Scientist: The binder covers a largely hydrophobic surface of helices, strands and loops on a putative pre-16S rRNA nuclease.

Target: MKRYIALDIGDVRIGVARSDIMGIIASPLETINRKKVKSVKRIAEICKENDTNLVVVGIPKSLDGEEKRQAEKVREYIEKLKKEIENLEIIEVDERFSTVIADNILKELNKNGAIEKRKVVDKVAASIILQTYLDMKK

Starting binder: QDEEDKELLIEELEESLDEMLESFKELVDLVGEDIVKEIEKGNMSAPEAERKYKIIKDFMAERIEKIMKRIAEELAKLQQ

This is the structural model for those sequences.
């Protein structure tokens, strides 16, 4: 049995979550500041620390031009991860199946929160992505 | 051996649950802080605040309920 790692990939920050070894519970793990650390290397370290190569990634909805551009950025980042992490298995979760209410609440906190509040929101968002996948997987 | 493996899996599940609950408690606290500030600024009414709290509470309660049910099912399998 292996843990899953989940990423909520943004321009500035990446929210990270992990599962338990049975794949039942998604827990927020950390938030990576892409401006301060080499994020691909940090994700490789996280995968090694958790003895896993299973990475779930949320793909932004492609309903308009802004979301389409963001999805392209996420896919480009995934290609960087694949080059740096051997045997990486990427699982994409379509965010169109996430709850709109939860997303709106998290976005509202990000607009008005301090940097420390944003870190909590980002890793919780990653855990929501992961929990959505774990609930669909059986 | 087999009993020790089951205990390690149970400890793993308990740790993961604690991490999730702690993170959600942090989120609820942050939402509460923002709501209080918006009321003090005159930007949010009491009914609006209650509606936002209810949405958050209901979302989290539903998620926690599903997870607790799933944990109970998996723990029951381990005790067989």
């Amino acid at each position: 049995m292996k843990r899953y790692i989940a990423l909520d990939i943004g321009d500035v920050r990446i929210g990270v979550a992990r599962s338990d070894i049975m794949g039942i519970i998604a827990s927020p793990l950390e938030t990576i500041n892409r401006k301060k650390v080499k994020s691909v290397k940090r994700i490789a370290e996280i995968c090694k620390e958790n003895d896993t190569n299973l990475v779930v990634v949320g793909i932004p909805k492609s309903l308009d031009g802004e979301e389409k551009r963001q999805a392209e950025k996420v896919r480009e980042y995934i290609e960087k991860l694949k080059k740096e992490i051997e045997n990486l298995e990427i699982i994409e979760v379509d965010e169109r199946f996430s709850t709109v209410i939860a997303d709106n609440i998290l976005k509202e906190l990000n607009k008005n929160g301090a940097i420390e509040k944003r870190k909590v929101v980002d890793k919780v968002a990653a855990s929501i992505i992961l929990q959505t996948y774990l609930d669909m997987k059986k | 051996q087999d009993e020790e493996d089951k205990e390690l899996l149970i400890e793993e599940l308990e740790e993961s649950l604690d991490e999730m609950l702690e993170s959600f408690k942090e989120l609820v606290d942050l939402v509460g802080e923002d709501i209080v500030k918006e009321i003090e600024k005159g930007n949010m009414s009491a009914p609006e605040a209650e509606r936002k709290y209810k949405i958050i509470k209901d979302f989290m309660a539903e998620r926690i309920e599903k997870i607790m049910k799933r944990i109970a099912e998996e723990l029951a399998k381990l005790q067989q």

Colleague: All structures and binding outcomes here are computed, not measured. Each design alters the parent, the best binder so far.

Scientist: Take asparagine in place of Ser23 and isoleucine in place of Arg70, which touch target Pro28 and Ile24 respectively. What happens to binding?

Colleague: It is predicted to weaken greatly. Both contacts persist and Asn23 hydrogen-bonds to target Lys123, so the contacts offer little explanation.

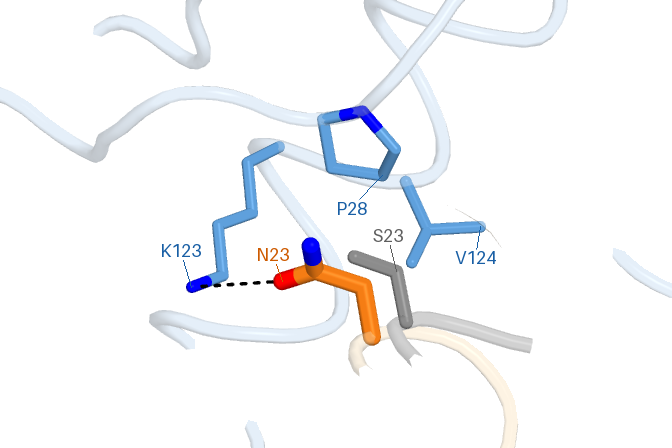
Asparagine in place of Ser23 near target Pro28 and Lys123, with old side chains gray, new ones orange and target residues blue. These views use one predicted model apiece and draw its polar contacts as dashes; a bond that most other predictions lack is treated as absent in the text.

Scientist: Consider isoleucine in place of Leu13, aspartate in place of Phe24 and isoleucine in place of Arg63. The originals meet the target's Asp20/Met22/Ile24 loop, Val124 and Gln131, respectively. Tighter or looser?

Colleague: Far looser in prediction, with no reliable binding arrangement. Placing a charge against hydrophobic Val124 is one plausible cause.

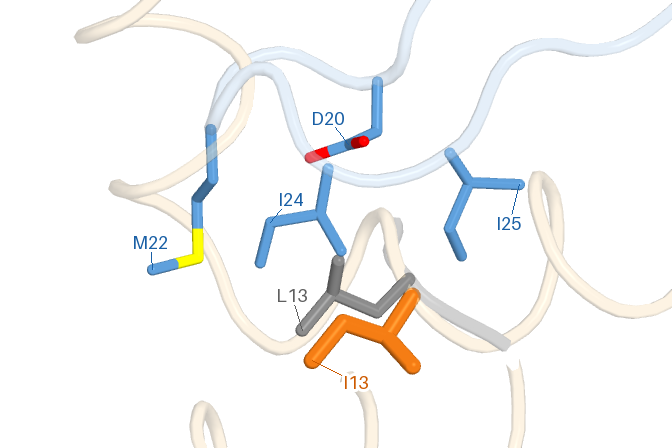
Isoleucine in place of Leu13, overlaid on the parent's pose, near target Asp20, Met22 and Ile24.

Scientist: With valine in place of both Ile67, which rests on target Ile25, and Ile71, which grazes it, does binding drop?

Colleague: No, predicted binding rises, making this the parent. Both valines contact Ile25, and Val67 adds target Gln131. Smaller side chains may let the helix settle closer.

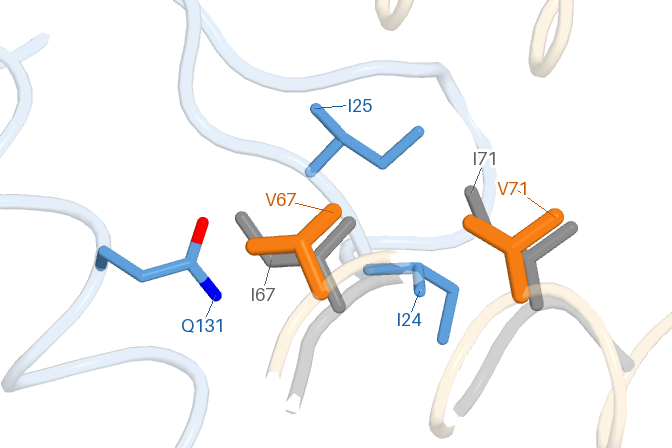
Valine in place of Ile67 and Ile71, near target Ile25 and Gln131.

Scientist: How does a design rank with glutamine in place of Ile55, methionine in place of Arg63 and glutamine in place of Glu74? Those currently touch target Ile101/Ile105, Ile128 and Ile24, respectively.

Colleague: Level with the parent in prediction, so the parent stays. Met63 meets target Gln131 and Gln74 keeps Ile24. Gln55 barely reaches Ile101, suggesting that contact is dispensable.

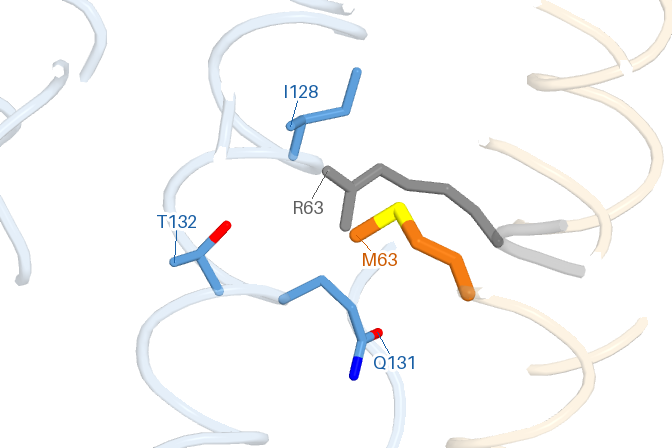
Methionine in place of Arg63, near target Ile128 and Gln131.

Scientist: Would asparagine in place of Leu13, methionine in place of Ser23 and tryptophan in place of Leu30 hurt? The originals contact the target's Asp20–Ile25 loop, Pro28 and Lys117/Val120, respectively.

Colleague: Yes, badly, the prediction says. Met23 and Trp30 keep their partners, but Asn13 only brushes target Ile25, probably leaving the hydrophobic loop poorly covered.

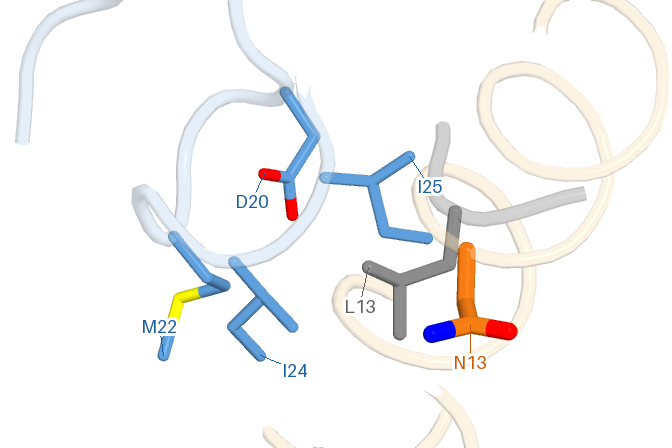
Asparagine in place of Leu13, near target Met22, Ile24 and Ile25.

Scientist: Glu19 forms a salt bridge with target Arg18, Ser23 touches target Pro28, and Phe24 target Val124. What about lysine in place of Glu19, glycine in place of Ser23 and tyrosine in place of Phe24?

Colleague: Predicted binding strengthens, and this becomes the parent. Tyr24 keeps Val124, Gly23 makes little contact, and Lys19 faces a like charge in Arg18. These contacts don't explain the gain.

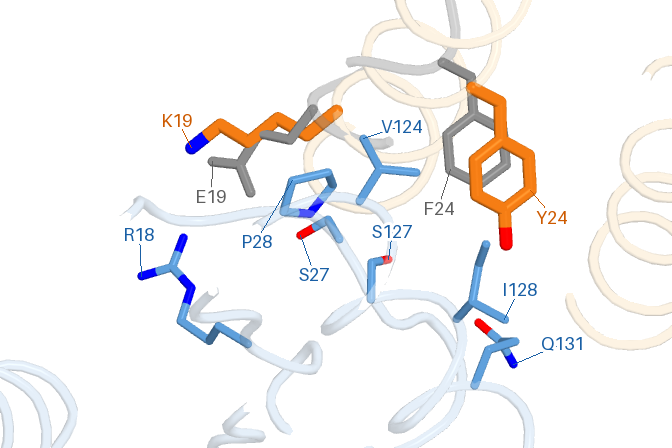
Tyrosine in place of Phe24 and lysine in place of Glu19, near target Val124, Ile128 and Arg18.

Scientist: Arg63 lies against target Ile128, and Val67 against target Ile25 and Gln131. Is threonine in place of Arg63, with asparagine in place of Val67, tighter or looser?

Colleague: Looser, as modelled. Asn67 keeps Ile25 and hydrogen-bonds to Gln131, but Thr63 loses steady contact, perhaps being too short.

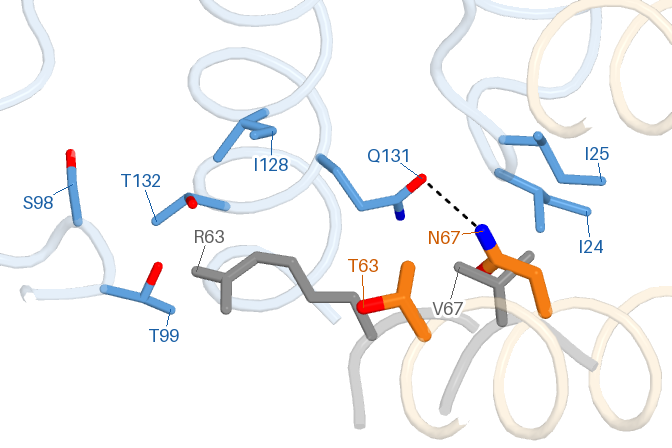
Asparagine in place of Val67 and threonine in place of Arg63, near target Ile25, Ile128 and Gln131.

Scientist: Take aspartate in place of Glu12, serine in place of Glu26 and methionine in place of Arg63. The originals pair with target Arg3, touch target Val120 and touch target Ile128, respectively. Does binding fall?

Colleague: No, it is predicted to rise, giving a new parent. Asp12 keeps the salt bridge and hydrogen-bonds to target Ile21's backbone, which may outweigh repulsion from target Asp20. Ser26 skims Val120 and Met63 meets target Gln131. No swap can be credited alone.

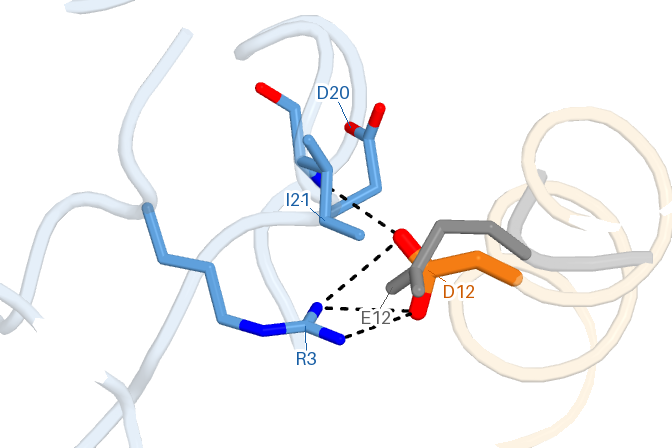
Aspartate in place of Glu12, near target Arg3, Asp20 and Ile21.

Scientist: Where do isoleucine in place of Leu9, leucine in place of Lys52 and glutamine in place of Ile55 rank? Leu9 covers target Met1, Ile21 and Met22; the others share target Ile105, and Lys52 pairs with target Glu108.

Colleague: Level in prediction, leaving the parent unchanged. Ile9 keeps only Met22, Leu52 loses the salt bridge and Gln55 hardly touches, so the lost contacts seem secondary.

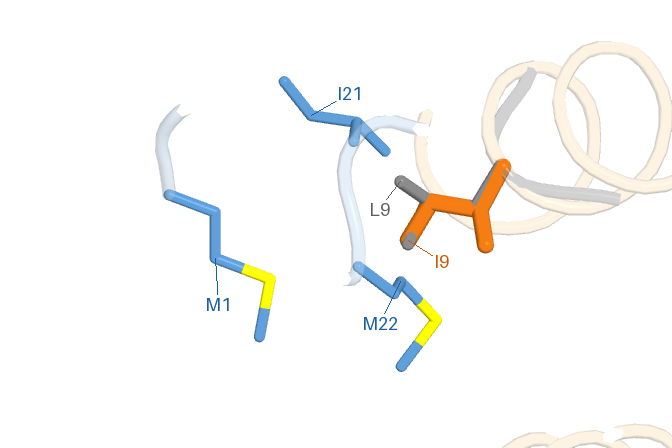
Isoleucine in place of Leu9, near target Met1, Ile21 and Met22.

Scientist: Would histidine in place of Leu13, tryptophan in place of Asp34 and leucine in place of Arg70 hurt? The originals touch the target's Asp20–Ile25 loop, Leu109 and Ile24, respectively.

Colleague: Yes, they are expected to. Trp34 and Leu70 add contacts, while His13 hydrogen-bonds to target Asp20 but loses Ile24. Leucine's shape may suit that loop better.

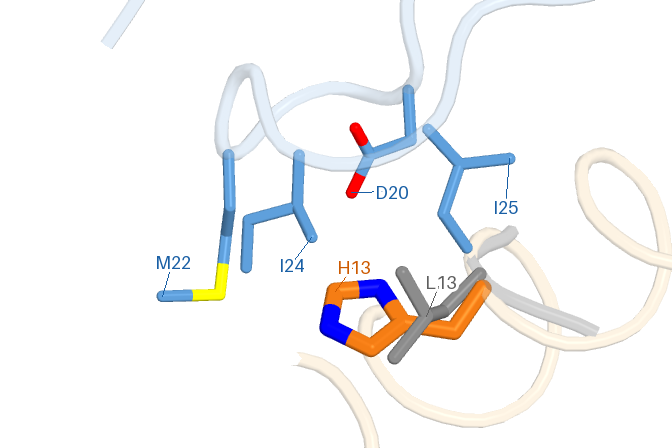
Histidine in place of Leu13, near target Asp20, Met22 and Ile24.

Scientist: Glu33 pairs with target Lys117, Ile56 grazes target Ile105, and Leu78 touches target Met22. What do isoleucine in place of Glu33, glutamate in place of Ile56 and proline in place of Leu78 do?

Colleague: They sharply weaken predicted binding. The salt bridge and Leu78's contact disappear, and Glu56 presses a charge against Ile105. Proline may also disrupt the helix.

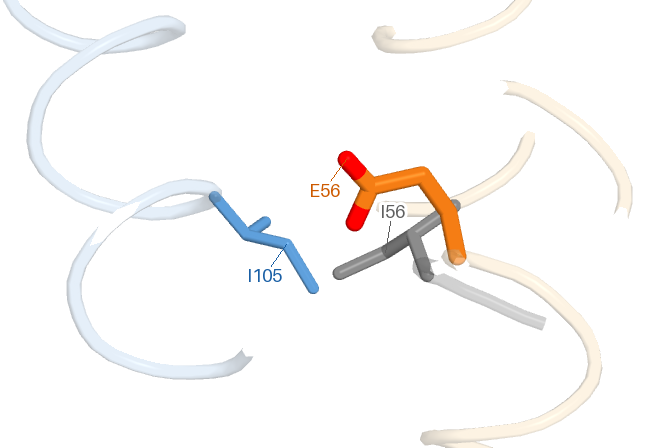
Glutamate in place of Ile56, near target Ile105.

Scientist: Consider lysine in place of Asp12, threonine in place of Ser16 and serine in place of Glu33. The acids pair with target Arg3 and Lys117; Ser16 touches target Asp20 and Ile25. Tighter or looser?

Colleague: Predicted to be looser. Thr16 keeps its partners, but both salt bridges vanish, and Arg3 probably repels Lys12.

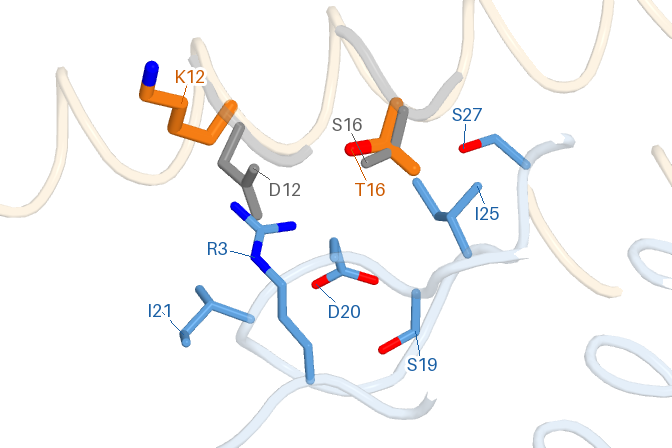
Threonine in place of Ser16 and lysine in place of Asp12, near target Arg3, Asp20 and Ile25.

Scientist: Met20 and Val67 touch target Ile25, and Tyr24 covers target Val124 and Ile128. With phenylalanine in place of Met20, isoleucine in place of Tyr24 and lysine in place of Val67, does binding drop?

Colleague: Yes, steeply in prediction. Lys67 hydrogen-bonds to target Gln131, but Phe20 only skims the surface and binder Ile24 loses steady contact. Position 24 may need a ring's reach.

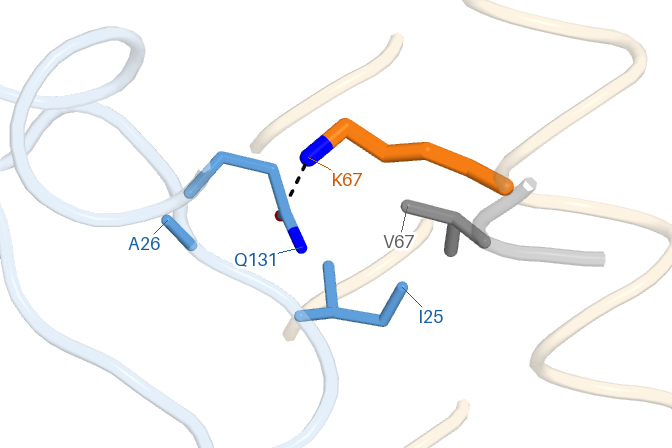
Lysine in place of Val67, near target Ile25 and Gln131.

Scientist: How does serine in place of Asp2, which has no steady contact, rank together with glutamate in place of Lys19, which sits near target Arg18?

Colleague: Level with the parent, as computed, and not kept. Glu19 restores the salt bridge and hydrogen-bonds to target Ser27, so charge here apparently matters little.

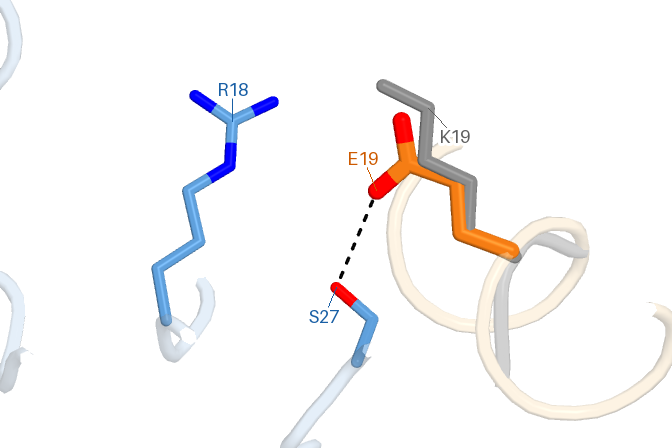
Glutamate in place of Lys19, near target Arg18 and Ser27.

Scientist: Would phenylalanine in place of Lys19, leucine in place of Lys66 and threonine in place of Leu78 hurt? The originals neighbor target Arg18, graze target Asp135 and touch target Met22, respectively.

Colleague: Yes, predicted binding suffers. Phe19 and Leu66 make only glancing contact, and Thr78 lets go of Met22, possibly the costly loss.

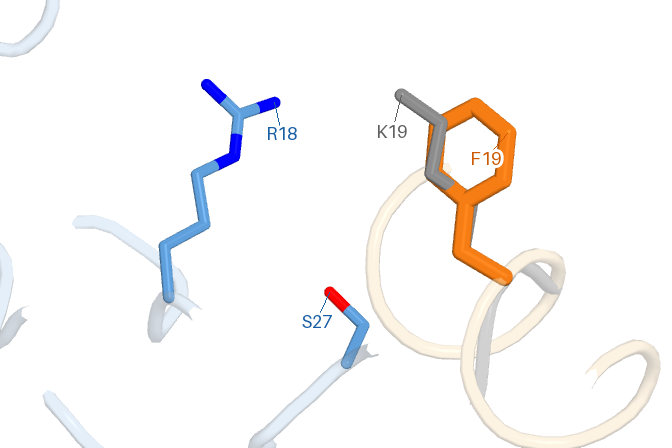
Phenylalanine in place of Lys19, near target Arg18 and Ser27.

Scientist: What about serine in place of Asp2, lysine in place of Val36 and glutamate in place of Lys37? Only Lys37 has a steady target neighbor, Lys117.

Colleague: Predicted binding holds steady, as does the parent. Glu37 turns repulsion into a salt bridge, perhaps redundant because binder Glu33 already pairs with Lys117.

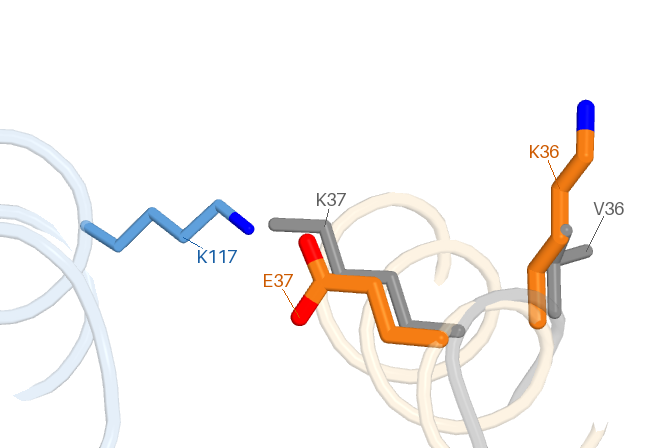
Glutamate in place of Lys37 and lysine in place of Val36, with target Lys117.

Scientist: Take lysine in place of Val31, threonine in place of Ile55 and tyrosine in place of Glu74. The originals touch target Ile105/Leu109, Ile101/Ile105 and Ile24, respectively. Tighter or looser?

Colleague: Neither; predicted affinity matches the parent's. Lys31 pairs with target Glu108, Tyr74 adds target Met22, and Thr55 barely makes contact. Gains and losses may cancel.

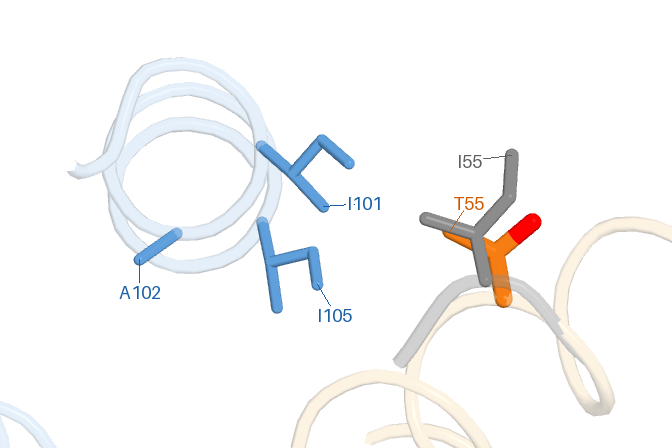
Threonine in place of Ile55, near target Ile101 and Ile105.

Scientist: Which design is best overall?

Colleague: The standing parent, predicted to bind far better than the start. It carries Asp12, Lys19, Gly23, Tyr24, Ser26, Met63, Val67 and Val71.

Final binder: QDEEDKELLIEDLEESLDKMLEGYKSLVDLVGEDIVKEIEKGNMSAPEAERKYKIIKDFMAEMIEKVMKRVAEELAKLQQ

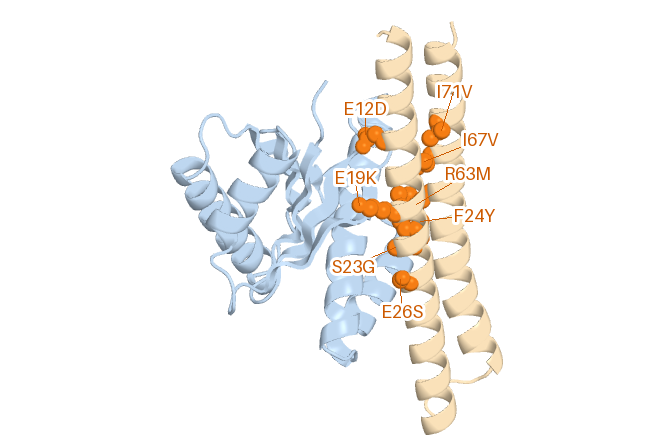
The final complex, target pale blue and binder pale orange, with side chains that differ from the start as orange spheres.

Scientist: What does this target want?

Colleague: The predictions favor hydrophobic cover for its Met22/Ile24/Ile25 loop, from binder Leu13, Met20, Leu78 and small valines at 67 and 71. Its helical face suits an aromatic at binder position 24, backed by Leu27 and Phe59, and a long side chain at 63. Acids at binder positions 12 and 33 match target Arg3 and Lys117, while 55 tolerates polar residues and 19 either charge.

Since swaps come in groups, individual blame is uncertain, but the predictions argue against replacing binder Leu13 or Arg70, losing the ring at 24, or putting polar residues at 67, a charge at 56 or proline in the helix.